Student: The target is a winged helix-turn-helix transcriptional regulator from Bacillaceae, possibly a single domain of it: MAEKEAFLKNLSKSELKVHDYIKEKSAQSDGRFQQSMSKIGDALGISEATVHRAVRRLKKDGIIGIIPSQEKAESNHIVYYGVPDEEEQVNTIISMASDLSSSINRFQTLMEVKDQTIRTMEKERDRLIKQVEEQQTELENYKQVAEKMTQIVASYEKGMPVFSDSKIIGYTELDDGSSALIFKEK

The starting binder is: MSKEERLFEEAAQKAMNYLQKVKDAFKDYKEAKAAGKESEAEVKFKKYNGLKLVLASANARLNELIAEV

Co-folded model of the target and the binder:
């Protein structure tokens, strides 16, 4: 008779119910699951106190593990390790190794995505910096034009001719005796 | 290396070390069992089970760190 069958026969009916439930639920979700002792009791038709005693026995015997949740309000994680049967224990070790490998792969993927996002943001930042520099140059040019227009307006208010940047190249006398100034076309 | 990457690498190395300890403890149990040393095998099986709990905690820590990314 296999060691697994001999061990299971030493469990009470309640302990076996809890064992079988945890094994089945763990098999449905990569060897672990999250559920309160109250909900386990409801599912099996036994008191929460009976569930706690069964879990304590299974934990002491190394059949299951209880891992605290990250969140205070969440139920603890229940891990199924298996009974003292070589095939069962080898499968458990393989499952734990697979979980570890999966976690490493998931983290590496997350870091690769994060690195790609950072590189994209850096390129956009550099583009925006260049755009700001171009806008600052354009703004400076507009300020210079505005300053010249202010000088022109001030010249009109004082009755001064607007010749500061014009080049007078000559004058001519018109038929009526008046004079005209000749400007270089811009 | 970022703080997140350093923390994960340290935790992953710890988890890998415990996985090896679990494998070694199971081997020790099998050897005692095969030699007919039942009292020794019982002690080694309990050590093996304890190491499985530590490994499960180490694996849970990795998932915790992943969730923080």
């Amino acid at each position: 008779m296999a060691e697994k069958e001999a061990f299971l026969k030493n469990l009470s009916k309640s302990e076996l119910k809890v064992h079988d439930y945890i094994k089945e639920k763990s098999a449905q979700s990569d060897g672990r699951f999250q559920q309160s002792m109250s909900k386990i009791g409801d599912a099996l038709g036994i008191s929460e106190a009976t569930v706690h005693r069964a879990v304590r026995r299974l934990k002491k015997d190394g059949i299951i593990g209880i891992i605290p949740s990250q969140e205070k309000a969440e139920s603890n994680h229940i891990v199924y390790y298996g009974v003292p049967d070589e095939e069962e224990q080898v499968n458990t070790i393989i499952s734990m190794a697979s979980d570890l490998s999966s976690s490493i792969n998931r983290f590496q993927t997350l870091m690769e995505v994060k690195d790609q996002t950072i590189r994209t943001m850096e390129k956009e930042r550099d583009r925006l910096i260049k755009q700001v520099e171009e806008q600052q140059t354009e703004l400076e040019n507009y300020k210079q034009v505005a300053e010249k227009m202010t000088q022109i307006v001030a010249s009109y208010e004082k009755g001064m001719p607007v010749f500061s940047d014009s080049k007078i190249i000559g004058y001519t006398e018109l038929d009526d005796g008046s004079s005209a100034l000749i400007f270089k076309e811009k | 290396m970022s703080k997140e990457e350093r923390l994960f690498e340290e935790a992953a190395q710890k988890a890998m070390n415990y996985l090896q300890k679990v494998k070694d403890a199971f081997k020790d149990y099998k050897e005692a069992k095969a030699a007919g040393k039942e009292s020794e095998a019982e002690v080694k099986f309990k050590k093996y089970n304890g190491l499985k709990l530590v490994l499960a905690s180490a694996n849970a820590r990795l998932n915790e760190l992943i969730a923080e990314v």

Tutor: Every structure and binding outcome here is a prediction from a modelled interface, not a measurement.

Student: In the binder, are serine in place of Asn49 and tyrosines in place of Leu53 and Leu55 predicted to harm or help?

Tutor: Neither, apparently. Ser49 and both tyrosines hydrogen-bond to the target's backbone, but the binder's first helix loses contact with target Ile93, Leu100 and Ile104. Gains and losses may cancel, and the starting design stays.

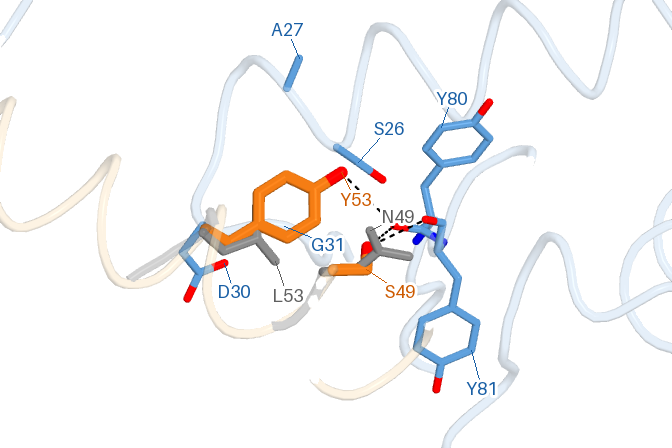
Tyrosine in place of Leu53 and serine in place of Asn49 near target Asp30, Tyr80 and Tyr81, with old side chains gray, new ones orange and target residues blue. The close-ups each come from a single predicted structure, whose polar contacts are dashed; the text counts only contacts that most of the models share.

Student: Any predicted penalty from methionine in place of Asn59 and serine in place of Asn63?

Tutor: None, and no bonus either, so neither is kept. Met59 rests on target Met96, Asp99 and Leu100, which asparagine only grazed, while the shorter Ser63 gives up hydrogen bonds to target Ser103 and Arg106.

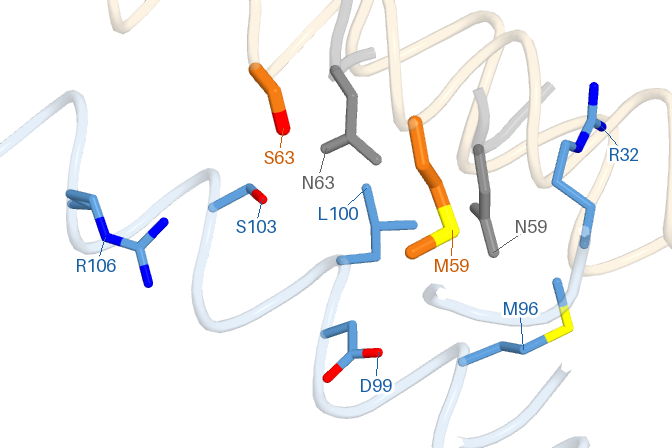
Methionine in place of Asn59 and serine in place of Asn63, with target Met96, Asp99, Leu100, Ser103 and Arg106.

Student: How does modelled binding change with lysine in place of Leu19, phenylalanine in place of Leu53 and tyrosine in place of Leu62?

Tutor: It is severely impaired, and no reliable complex emerges. The leucines lay against target Ala97, Tyr81 and Ser103, respectively. Burying a charge beside Ala97 could be costly, but either new ring might also crowd the interface.

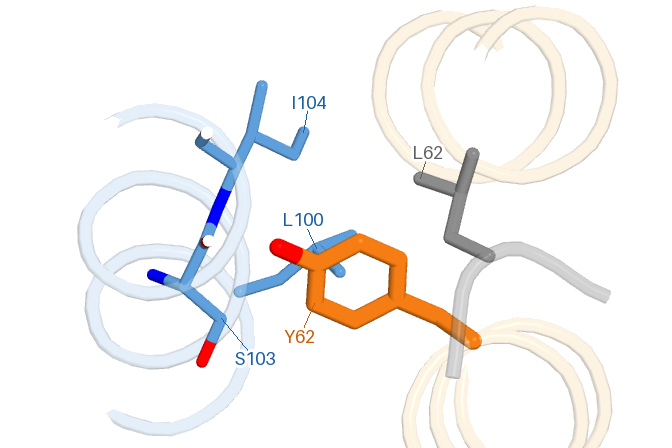
Tyrosine in place of Leu62, with target Leu100, Ser103 and Ile104.

Student: How would you classify leucine in place of Phe45, arginine in place of Asn59 and tryptophan in place of Ala60?

Tutor: As affinity-enhancing in the model, making this the best design so far. Leu45 holds on to target Pro84 but leaves Gln89. Arg59 forms a salt bridge with target Asp30, and Trp60 covers target Asp30 and Arg32, a loop that alanine hardly reached. Engaging that loop plausibly helps, though the credit can't be divided.

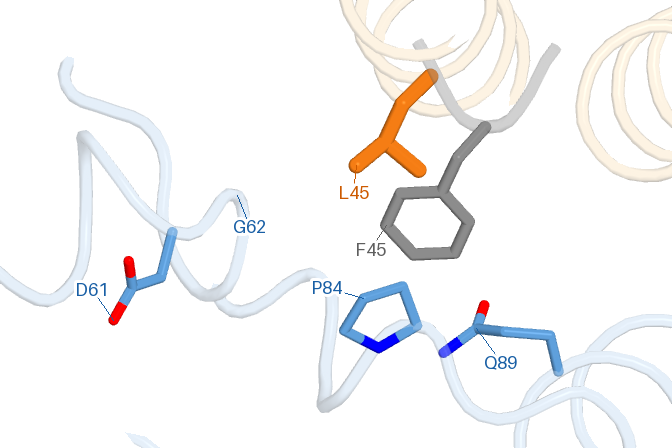
Leucine in place of Phe45, with target Gly62, Pro84 and Gln89.

Student: Are glutamate in place of Phe8 and glutamine in place of Phe26 expected to improve binding, or to be a liability?

Tutor: A large liability, leaving no trustworthy pose. Phe8 sat on target Ile104 and Phe107, and Phe26 on target Glu86, Gln89 and Ile93. Polar side chains probably cover these greasy patches poorly.

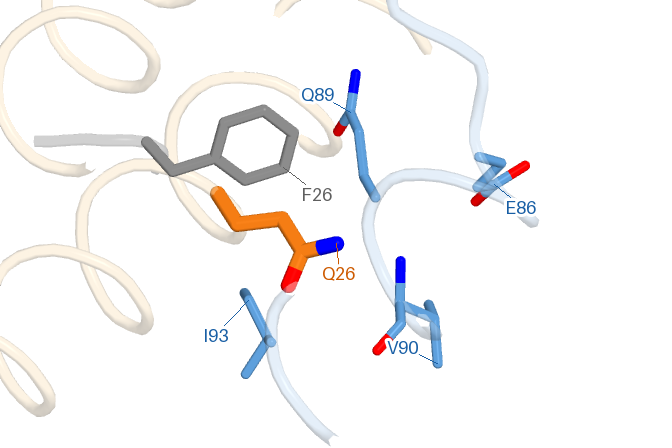
Glutamine in place of Phe26, with target Glu86, Gln89, Val90 and Ile93.

Student: Is predicted binding preserved with threonine in place of Asn49 and isoleucine in place of Leu55?

Tutor: No, it's reduced. Ile55 still meets target Met96, but residue 49 moves from target Tyr81 to Gly62, and binder Lys52 loses its hydrogen bond to Tyr81's backbone. Both newcomers branch close to the backbone, which may suit this helix less well.

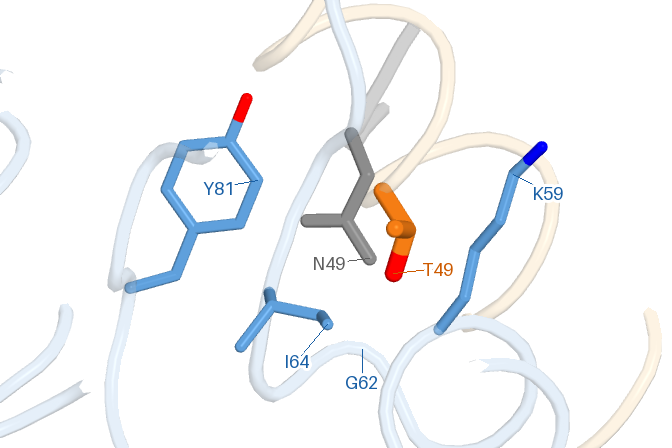
Threonine in place of Asn49, with target Gly62 and Tyr81.

Student: Do aspartate in place of Glu5 and arginine in place of Lys52 hurt or help in the model?

Tutor: Neither, it seems, and they aren't adopted. The shorter Asp5 draws back from target Phe107 and Met111. Arg52 leaves target Met96 but keeps lysine's hydrogen bonds to target Gln89 and the Tyr81 backbone, so either long, positive side chain appears to serve.

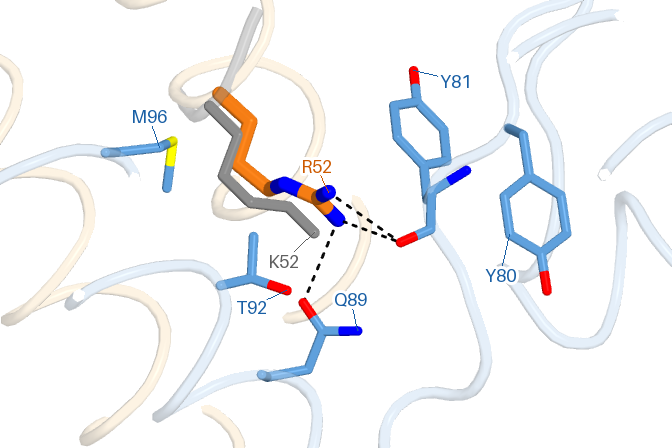
Arginine in place of Lys52, with target Tyr81, Gln89 and Met96.

Student: Is there a computed cost to tryptophan in place of both Phe8 and Ala15, with phenylalanine in place of Val22?

Tutor: Yes, a penalty. Each larger ring touches more of the target's helix, but binder Ala12, Leu19 and Phe26 lose target Ile104, Ala97 and Ile93, respectively. The bulk may prop apart helices that fitted closely.

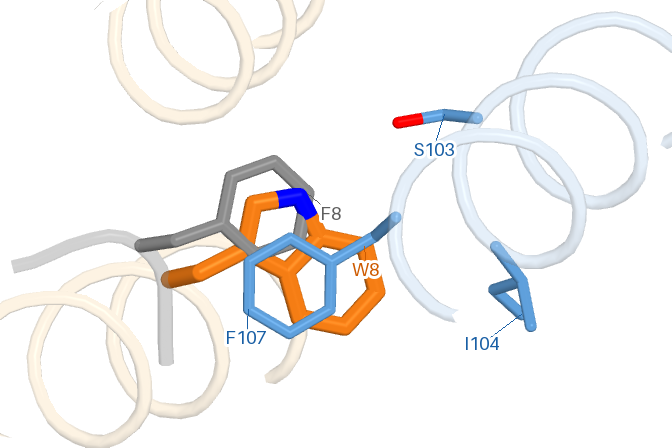
Tryptophan in place of Phe8, with target Ser103, Ile104 and Phe107.

Student: Characterise the predicted outcome of phenylalanine in place of Asn49 and aspartate in place of Lys52.

Tutor: Greatly impaired binding. Phe49 lies on target Gly62 and Pro84 instead of Tyr81. Asp52 loses the hydrogen bonds to target Gln89 and the Tyr81 backbone. Short and negative, it cannot donate them as lysine does, a likely cause, though Phe49 may contribute.

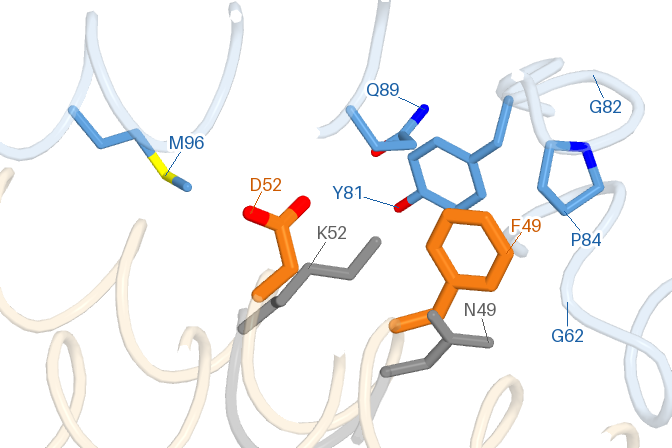
Phenylalanine in place of Asn49 and aspartate in place of Lys52, with target Gly62, Tyr81, Pro84 and Gln89.

Student: Where do leucine in place of Phe8 and arginine in place of Lys30 fall for predicted affinity?

Tutor: They are neutral, so the best design so far stands. Leu8 loses target Ile104 but still offers a hydrophobic surface to Phe107, and Arg30 preserves the salt bridge with target Glu86.

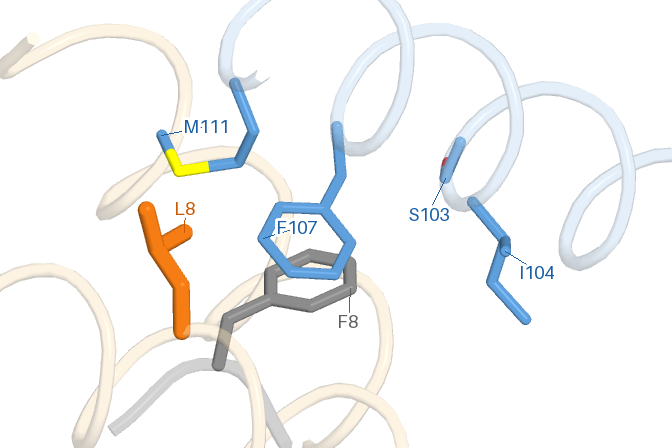
Leucine in place of Phe8, with target Ile104 and Phe107.

Student: Do histidine in place of Phe8 and glycine in place of Leu45 improve modelled binding or detract from it?

Tutor: They detract. His8 keeps only target Phe107, as leucine did, but is more polar. Gly45 has no side chain to lay on target Pro84 and may loosen its own helix. Either could be responsible.

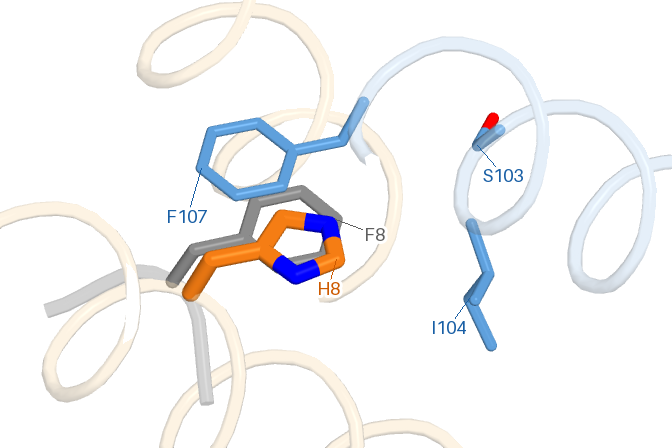
Histidine in place of Phe8, with target Ile104 and Phe107.

Student: Does predicted binding hold up with glutamate in place of Lys30 and threonine in place of Asn49?

Tutor: No, it drops. The salt bridge with target Glu86 gives way to two negative charges side by side. Repulsion is a plausible cause, but Thr49, now scarcely touching target Tyr81, also appeared in an earlier weakened mutant.

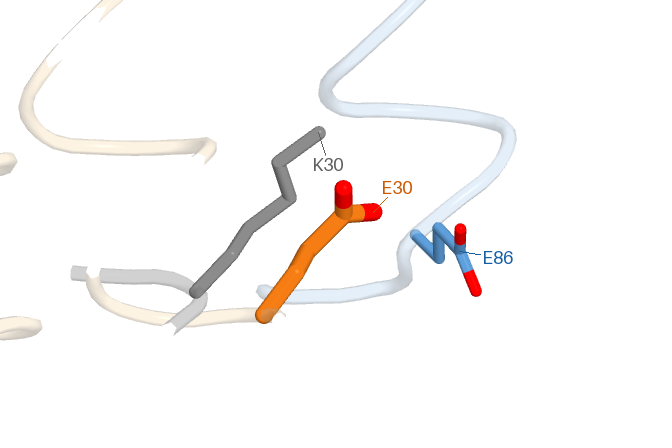
Glutamate in place of Lys30, with target Glu86.

Student: Are leucine in place of Ala15 and tryptophan in place of Tyr48 harmful or helpful, by prediction?

Tutor: Apparently neither, and they aren't retained. Leu15 stays on target Leu100. Trp48 still hydrogen-bonds to target Gln89, trading Ile93 for Pro84 and Glu88, so another ring with a hydrogen-bond donor seems acceptable.

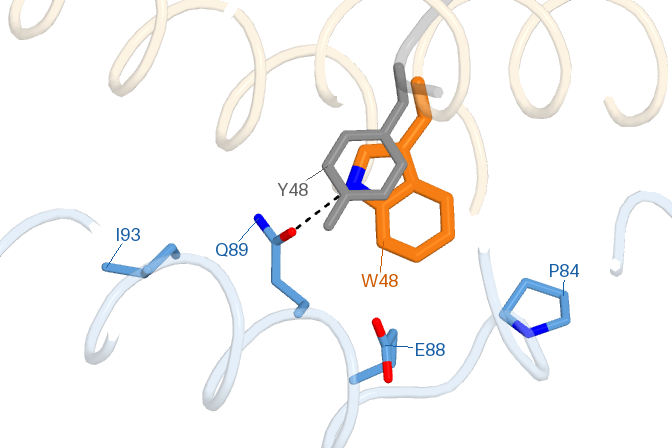
Tryptophan in place of Tyr48, with target Pro84, Glu88, Gln89 and Ile93.

Student: Any expected penalty from tyrosine in place of Glu4, valine in place of Ala12 and glycine in place of Asn63?

Tutor: None, but no gain to keep either. Val12 stays on target Ile104, while Glu4's salt bridge to target Lys114 and Asn63's hydrogen bond to target Ser103 disappear. Those polar links seem dispensable.

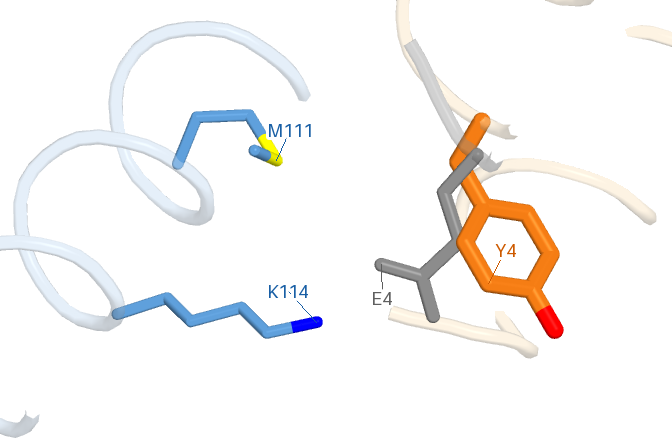
Tyrosine in place of Glu4, with target Met111 and Lys114.

Student: Describe the modelled effect of histidine in place of Val22 and methionine in place of Asn49.

Tutor: Impaired binding. Met49 adds target Gly62 and Pro84 to its contacts, but His22 shifts from target Ile93 to Thr92, and binder Ala12, Ala15 and Phe26 lose hydrophobic partners. A ring at 22 may again be unsettling the first helix.

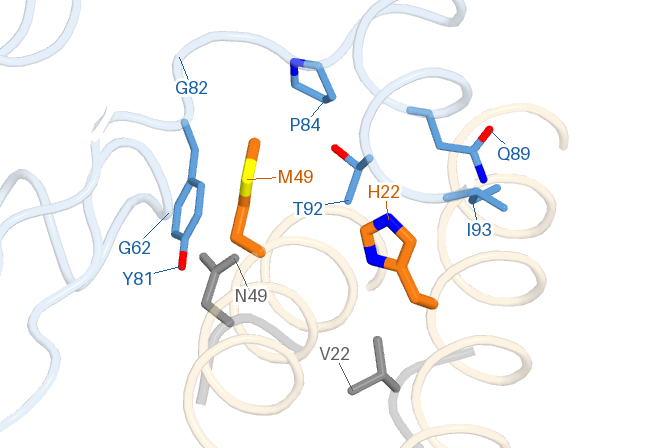
Methionine in place of Asn49 and histidine in place of Val22, with target Gly62, Pro84, Thr92 and Ile93.

Student: Categorise tyrosine in place of Leu53 and asparagine in place of Arg59 by predicted affinity.

Tutor: Affinity-enhancing, and this becomes the best design so far. Tyr53 lies on target Ile67 and Val79, giving up Tyr81. Asn59 exchanges the salt bridge with target Asp30 for a hydrogen bond to target Ser103. Binder Trp60 now hydrogen-bonds to Asp30's backbone, and Asn63 regains target Arg106. Tyr53 sat differently in the first mutant, which brought no gain, so its value may depend on its neighbours.

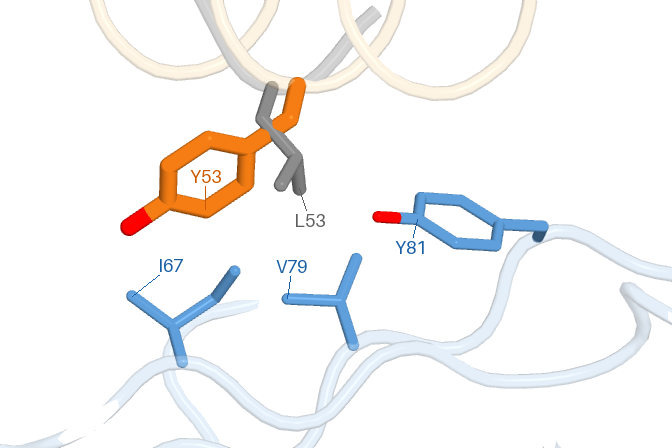
Tyrosine in place of Leu53, with target Ile67, Val79 and Tyr81.

Student: Are lysine in place of Glu42 and phenylalanine in place of Leu45 a predicted improvement or a liability?

Tutor: A liability. Residue 42, previously clear of the target, only brushes its Lys60, while Phe45 keeps target Pro84 and adds Gln89. The contacts don't readily explain the decline.

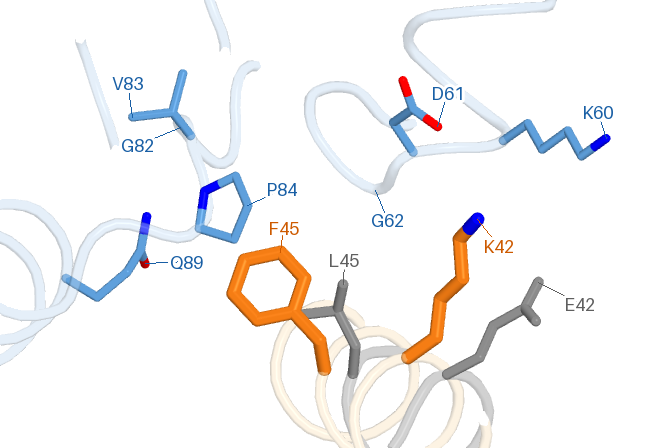
Phenylalanine in place of Leu45 and lysine in place of Glu42, with target Lys60, Pro84 and Gln89.

Student: Which design comes out best overall?

Tutor: The one carrying Leu45, Tyr53 and Trp60, with Asn59 restored. It has a confidently modelled interface and is predicted to bind better than the start: MSKEERLFEEAAQKAMNYLQKVKDAFKDYKEAKAAGKESEAEVKLKKYNGLKYVLASANWRLNELIAEV

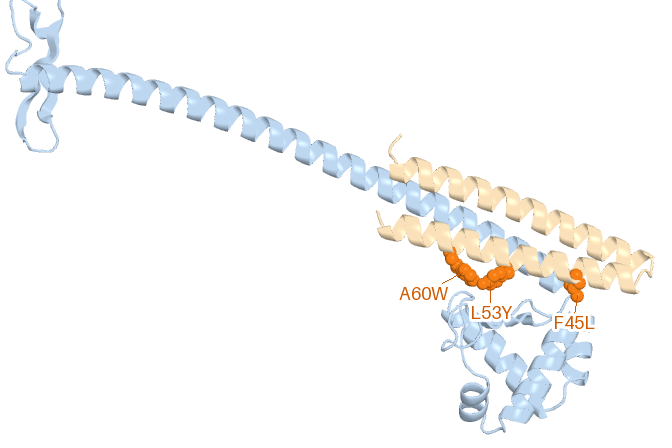
The final complex, with the target pale blue, the binder pale orange and side chains that differ from the start as orange spheres.

Student: What does this target want from a binder?

Tutor: The predictions favor a close hydrophobic fit along the target's helix from Ile93 to Phe107. On the binder's first helix, that means phenylalanine or leucine at 8, modest nonpolar side chains at 12, 15, 19 and 22, and phenylalanine at 26, with a positive residue at 30 facing target Glu86.

On the second helix, they favor leucine at 45 against target Pro84, a hydrogen-bonding ring at 48 for target Gln89, asparagine or serine at 49, and lysine or arginine at 52 to reach the target's Tyr81 backbone. Tyrosine at 53 covers target Ile67 and Val79, and tryptophan at 60 covers the target's Asp30 loop. Positions 4 and 63 look forgiving.

Since the replacements come in groups, individual blame is uncertain. Still, the predictions argue against polar residues at 8, 19 or 26, several bulky rings along the first helix, negative charge at 30 or 52, glycine at 45, and threonine or large side chains at 49.